Editing a minibinder against bacterial acylphosphatase

The target was a bacterial acylphosphatase: MIVHGRVQGVGFRDWTQRMAQSHGVSGWCRNRRDQTVEISVSGNREAVEAFRDEVENGPSMAKVERVEASESEERHSGAFEIRPTA

The starting minibinder was: SAERRERLLRLVERVLRRLAGEGVPPEPVRELAEAVQRGAPEPELRRAVERLAPHLDPARVERLRSAVEFASGEPDPQRRAFAFLRFLLANQ

Computed backbone of the complex, before any changes:
């Protein structure tokens, strides 16, 4: 997923990590230099769907304008991580 | 948007049908899913759970009551469906 909008510098990545943990999904998120947030996620189908829908709604401190979703070959396990800016 | 609302409703209903299992009438399940999706007040959510309760074992009824209580702690109605789902899916 690539998340567009006012999503950097507003606590969006920390919120995303909390939502991933709450939904029981694994993966990572990171800021990109183009002002977007990249998210890669794996887990139970319904949990991933719920997580994605919540990210599209976003937290009150951010403004999610558009989400580009794509399927990924990456599979993740363990805790959802915040990665360094790419 | 109407698209995102419909997608959320289908997801909530699918989660509830899986929790309820076979042989549960679809109407009370749909009623609860609709109330959750629109962020209904706690008394309305509780009534919807109680209409579903006769068809479920006590542990599942209590799980739904707890999910309603947890979701109703979210002050923003637009976010209550997500809180409801987080509660139910965390214990899969």
């Amino acid at each position: 997923m690539i998340v567009h909008g006012r999503v950097q510098g507003v606590g969006f990545r920390d919120w995303t990590q909390r939502m991933a943990q709450s939904h029981g999904v694994s993966g990572w998120c990171r800021n990109r230099r183009d002002q977007t947030v990249e998210i890669s996620v794996s887990g139970n189908r319904e949990a991933v769907e719920a997580f994605r829908d919540e990210v599209e709604n976003g937290p009150s401190m951010a403004k999610v304008e558009r989400v580009e979703a794509s399927e990924s070959e990456e599979r993740h396990s363990g805790a959802f991580e915040i990665r360094p800016t790419a | 948007s109407a698209e995102r609302r419909e997608r959320l409703l289908r997801l909530v209903e699918r989660v509830l049908r899986r929790l309820a299992g076979e042989g549960v009438p679809p109407e009370p399940v749909r009623e609860l899913a609709e109330a959750v999706q629109r962020g209904a007040p706690e008394p309305e959510l509780r009534r919807a759970v109680e209409r579903l309760a006769p068809h479920l074992d006590p542990a599942r009824v209590e799980r739904l009551r707890s999910a309603v209580e947890f979701a109703s702690g979210e002050p923003d109605p637009q976010r209550r469906a997500f809180a409801f789902l987080r509660f139910l899916l965390a214990n899969q």

All structures and effects on binding described here were predicted by a model, and none was measured in an experiment.

The first variant, R18K/F82G, ranked far higher than the starting design. In the binder's first helix, Lys18 kept the salt bridge that arginine had made with target Glu46. In its fifth helix, Phe82 had rested against target Asp53, Glu54 and Asn57, whereas glycine only grazed Glu54. Binder Arg4 also gained bonds to target Asp53 and Asn57, while a few other contacts were lost. Removing a bulky, nonpolar ring from a polar patch may have helped, though neither edit was tested alone. This variant became the working design.

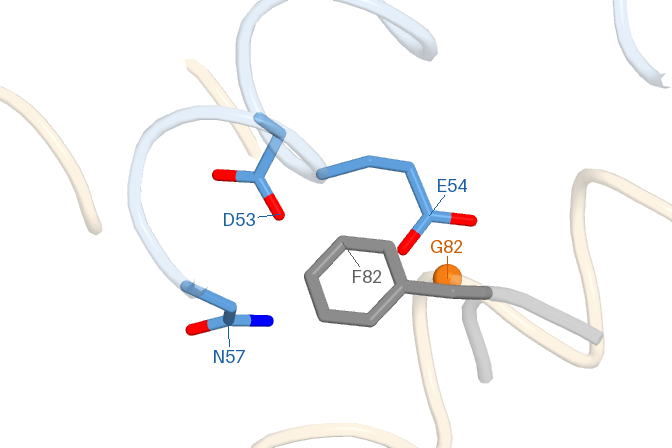
F82G is shown with the old side chain in gray, the new residue in orange, and target Asp53, Glu54 and Asn57 in blue. In every panel, a dashed line is a polar contact in that particular model; some don't hold up in repeat predictions, and the text doesn't count them.

R4N/L8R, both in the first helix, ranked far lower than the working design. Binder Arg4 had formed salt bridges with target Asp53 and Glu56 and a hydrogen bond with Asn57; the shorter asparagine made only a hydrogen bond to Glu56. Binder Arg8 lay against target Asp53, as leucine had, and added a salt bridge to it. That new charge pair apparently could not replace the lost network, and both edits were dropped.

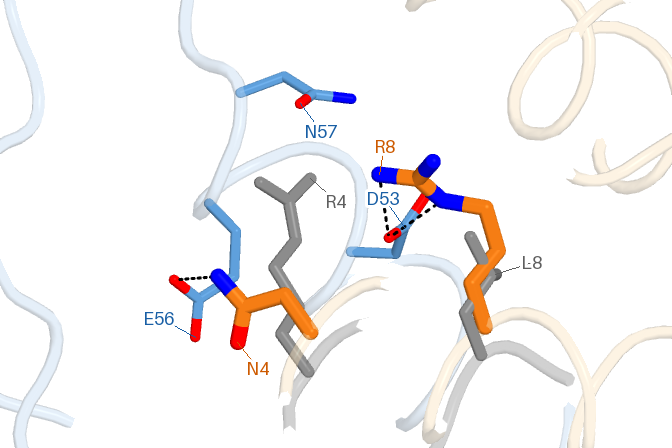
R4N/L8R is shown beside target Asp53, Glu56 and Asn57.

With R7Y/L85D, the design ranked much lower. Binder Arg7 had paired with target Glu56, and binder Leu85 had touched target Ala50. The variant could not be placed reliably on the target, so its contacts were unknown. Losing a salt bridge and bringing a negative charge toward an acidic surface were both plausible costs.

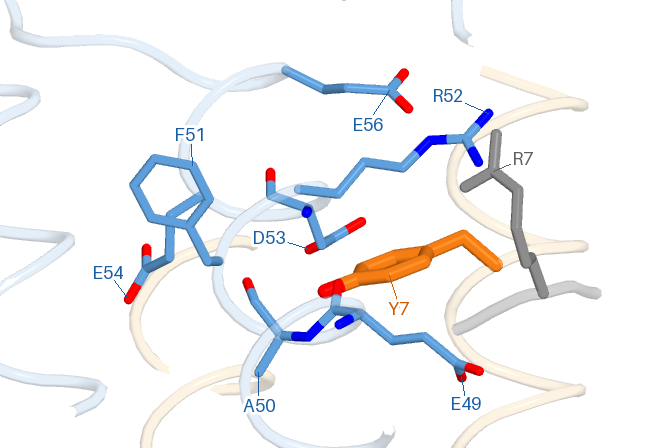
R7Y is overlaid on the earlier design's pose, near target Arg52, Asp53 and Glu56.

R79F/L89R also ranked far lower, and its binding arrangement was uncertain. In the working design, Arg79 reached from a loop to lie against target Asn57 and hydrogen-bond to the backbone of Gly58, while Leu89 in the binder's fifth helix met target Glu46. A phenylalanine side chain cannot make that hydrogen bond, but this pair alone could not show which edit was responsible.

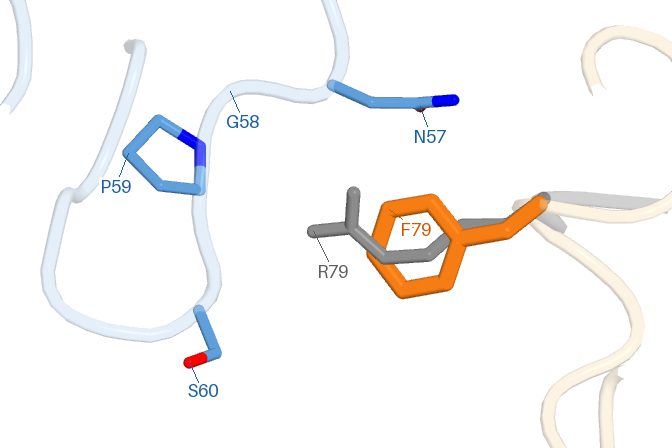
R79F is overlaid on the earlier design's pose, by target Asn57, Gly58, Pro59 and Ser60.

Next came R7Y/L11N, which ranked far below the working design and gave no dependable complex. It removed the charge with which binder Arg7 met target Glu56, and it made position 11 polar, where binder Leu11 had nestled among target Glu46, Glu49 and Ala50. Even glutamates offer nonpolar stems for a leucine to cover, so either loss could have mattered.

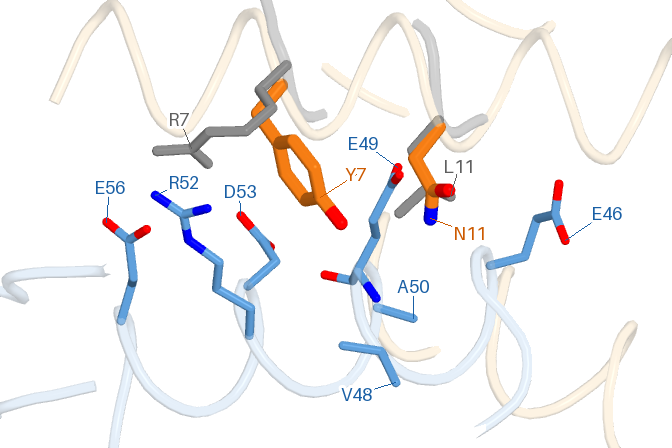
R7Y/L11N is overlaid on the earlier design's pose, with target Glu46, Glu49, Ala50 and Glu56.

The single edit R7D ranked far lower as well. No trustworthy pose emerged, but the old contacts suggested a reason. Binder Arg7 had been close to both target Arg52, a like charge, and Glu56, an opposite one. Aspartate might have suited Arg52, yet keeping a positive charge beside Glu56 seemed to matter more.

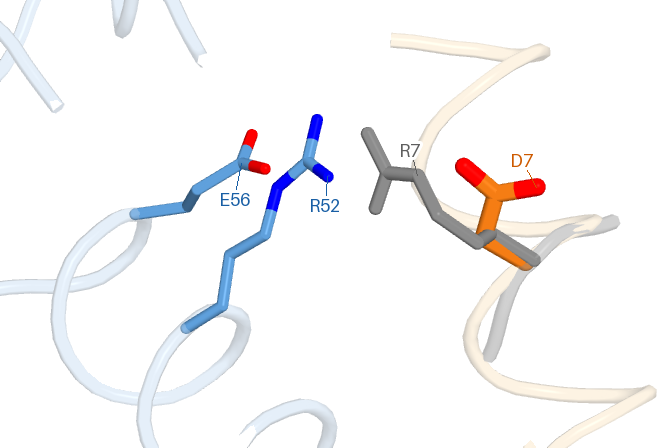
R7D is overlaid on the earlier design's pose, next to target Arg52 and Glu56.

R14E/L85I ranked much lower and left the binder's placement in doubt. Arg14, in the binder's first helix, had bridged target Glu46 and Glu49, so a glutamate there would probably be repelled by both. The subtler change at binder Leu85, opposite target Ala50, could also have contributed.

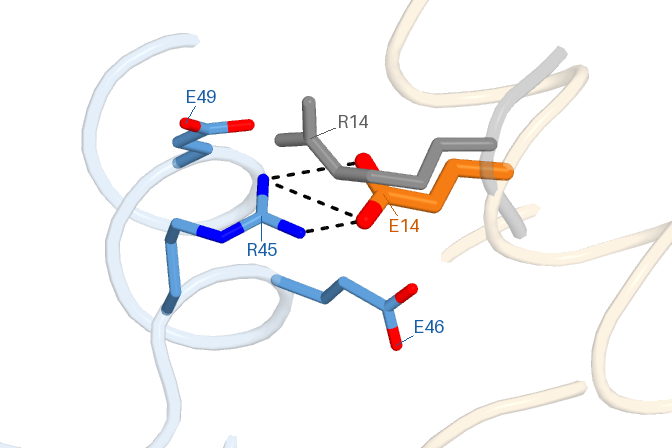
R14E is shown with target Arg45, Glu46 and Glu49.

V49I/Q78N left the ranking about unchanged. Position 49, in the binder's third helix, had no lasting target contact with either side chain. In the binder's loop, Gln78 had hydrogen-bonded through its backbone to target Asn57, which Asn78 only brushed. The pair was not kept.

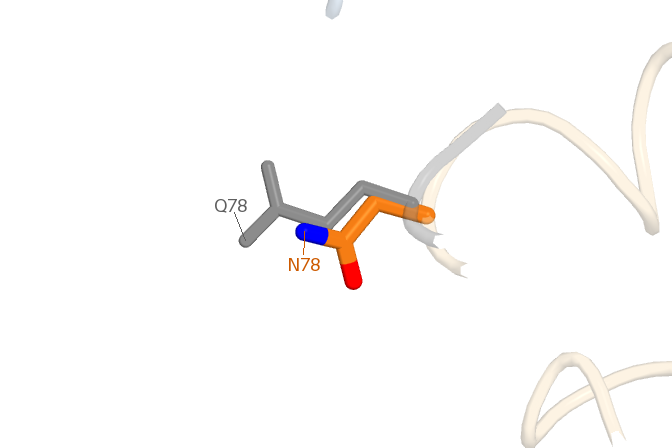
Q78N is shown with no target residue near enough to draw.

The variant K18E/G82R ranked far lower, with no reliable model of the complex. Binder Lys18 had formed a salt bridge with target Glu46, and glutamate would turn that attraction into repulsion. Arginine at binder position 82 offered a favorable charge for target Glu54, but it also restored bulk where glycine had left room. Either edit might explain the fall.

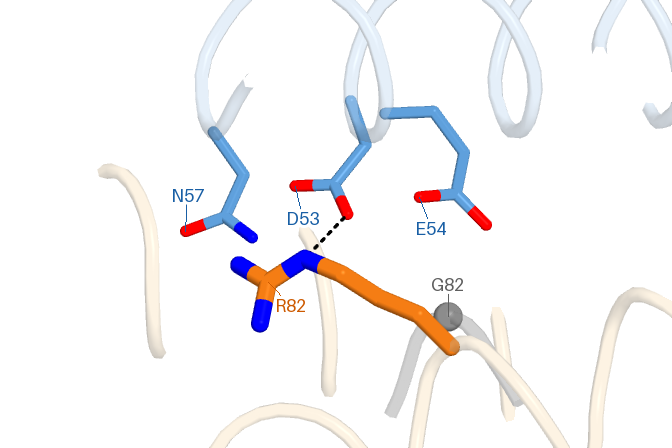
G82R is shown facing target Asp53, Glu54 and Asn57.

R4Q/L89N ranked about level with the working design. Binder Gln4 gave up arginine's salt bridges but still hydrogen-bonded to target Asp53 and Asn57 and leaned on Glu56. Binder Asn89 exchanged leucine's contact with target Glu46 for a hydrogen bond to His23, and binder Arg79 gained one to the backbone of target Asn57. The edits may each have been neutral or may have offset one another; neither was carried forward.

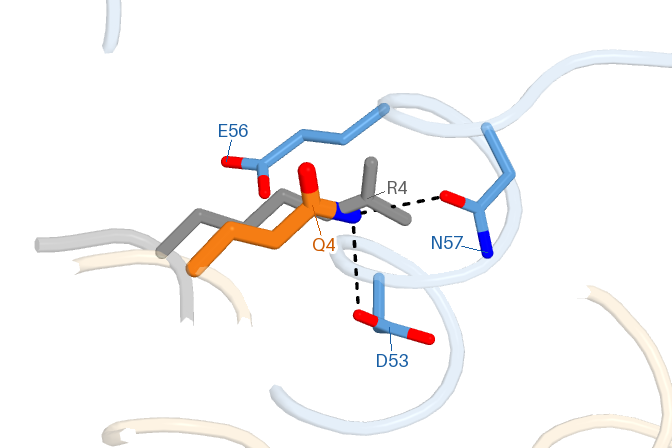
R4Q is shown near target Asp53, Glu56 and Asn57.

On its own, L89R ranked higher. Where leucine had touched target Glu46, arginine lay along target His23 and Gly24 and hydrogen-bonded to the His23 backbone. Its reach and hydrogen-bond donors probably suited that site, even though binder Leu85 lost contact with target Ala50. The result also pointed to R79F as the harmful part of the earlier R79F/L89R pair. L89R joined the working design.

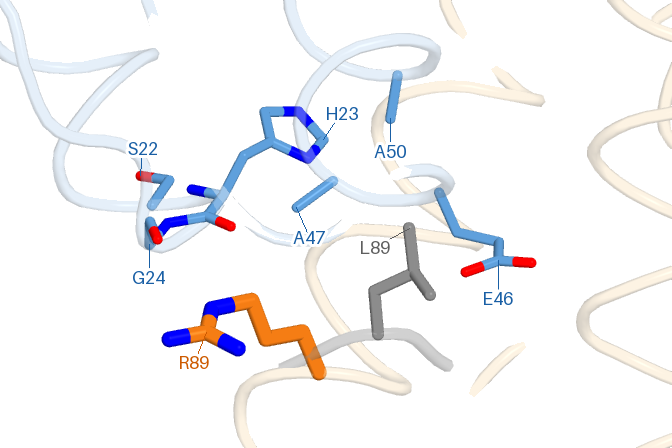
L89R is shown with target Ser22, His23, Gly24 and Glu46.

Q78N/G82N ranked higher than this updated design. Binder Asn78 retained the backbone hydrogen bond to target Asn57. Binder Gly82 had only skimmed target His23 and Glu54, whereas Asn82 hydrogen-bonded to Asp53 and Asn57 and sat against Glu54. These new bonds made a compact polar residue at position 82 the likelier source of the gain, although that edit was not isolated. Both edits were kept.

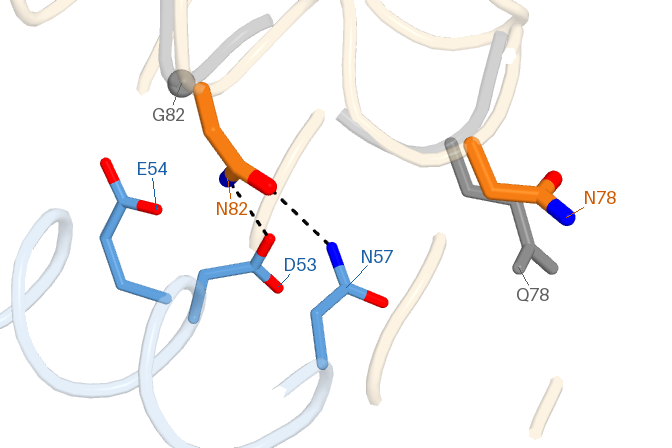
Q78N/G82N is shown beside target Asp53, Glu54 and Asn57.

After the edits R79N/R86S, the design ranked far lower and had no convincing pose. Binder Arg79 had bonded to the backbones of target Asn57 and Gly58. Arg86, in the binder's fifth helix, had stretched across target Met19, Ser22 and His23 and formed a salt bridge with Glu54. Two short, neutral side chains probably could not span those distances.

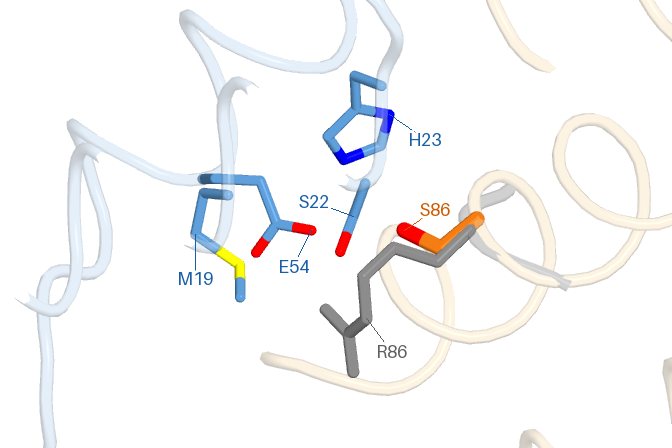
R86S is overlaid on the earlier design's pose, with target Met19, Ser22, His23 and Glu54.

P28V/S72A made little difference to the ranking and was set aside. These positions, in the binder's second and fourth helices, had no persistent contact with the target before or after editing.

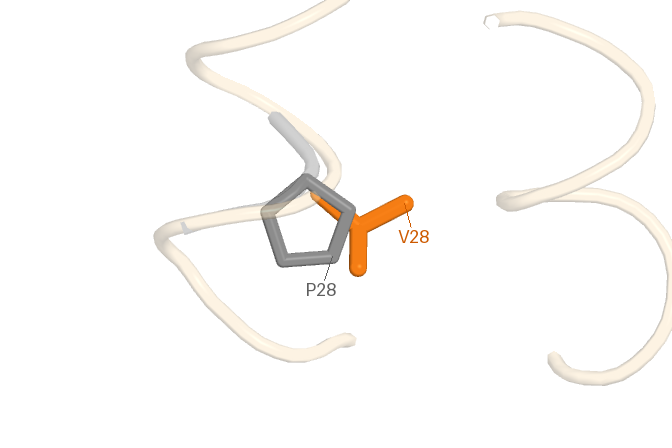
P28V is shown with no target residue in drawing range.

R4Q/R79F ranked far lower, and its position on the target was unresolved. Glutamine would remove the salt bridge from binder Arg4 to target Asp53, and phenylalanine could not donate binder Arg79's hydrogen bonds to the target backbone. Since R4Q had been tolerated alongside L89N, suspicion again fell on R79F.

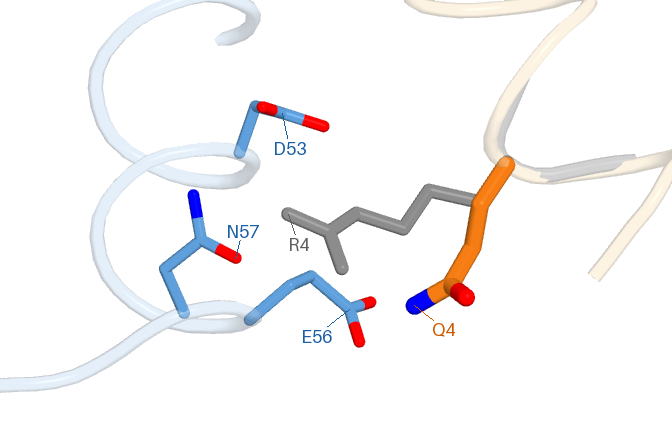
R4Q is overlaid on the earlier design's pose, near target Asp53, Glu56 and Asn57.

P26A/S72A ranked about the same as the working design and was not adopted. Neither the old nor the new residues, again in the binder's second and fourth helices, steadily touched the target.

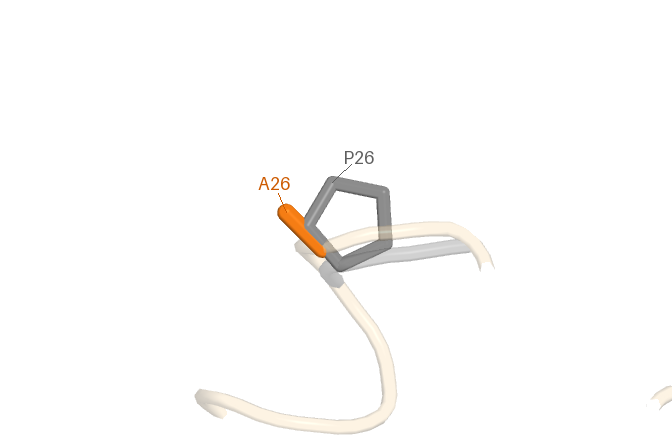
P26A is shown with no target residue close enough to include.

The best design overall carried R18K/Q78N/F82N/L89R, ranked far higher than the start and had a confidently predicted interface: SAERRERLLRLVERVLRKLAGEGVPPEPVRELAEAVQRGAPEPELRRAVERLAPHLDPARVERLRSAVEFASGEPDPNRRANAFLRFLRANQ

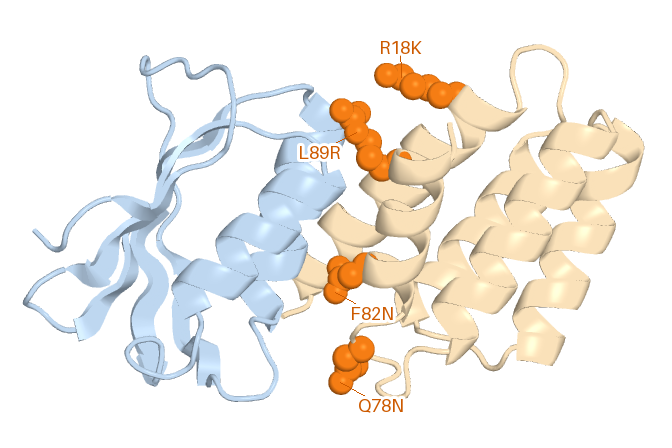
The final complex is shown with the target in pale blue, the binder in pale orange and the side chains that differ from the start as orange spheres.

The predictions favored a binder whose first helix presented positive side chains to the target's acidic helix: Arg4 to target Asp53, Arg7 to target Glu56, Arg14 to target Glu46 and Glu49, and Lys18 to target Glu46. Glutamine appeared tolerable at position 4 in one pairing. Between these charges, binder Leu8, Leu11 and Val15 supplied nonpolar packing.

Across the rest of the interface, the predictions favored hydrogen-bond donors of suitable length. Long arginines at binder positions 79, 86 and 89 reached the target backbone at Asn57 and Gly58, the charge of Glu54 and the patch around His23. A compact asparagine at binder position 82 fitted against target Asp53 and Asn57, while binder position 78 contributed through its backbone. Changes to avoid, mostly inferred from paired edits, were negative charges facing the acidic helix, aromatic rings in place of binder Arg7 or Arg79, a shortened side chain at position 86 and bulk at position 82. The edits tried away from the interface brought no predicted gain.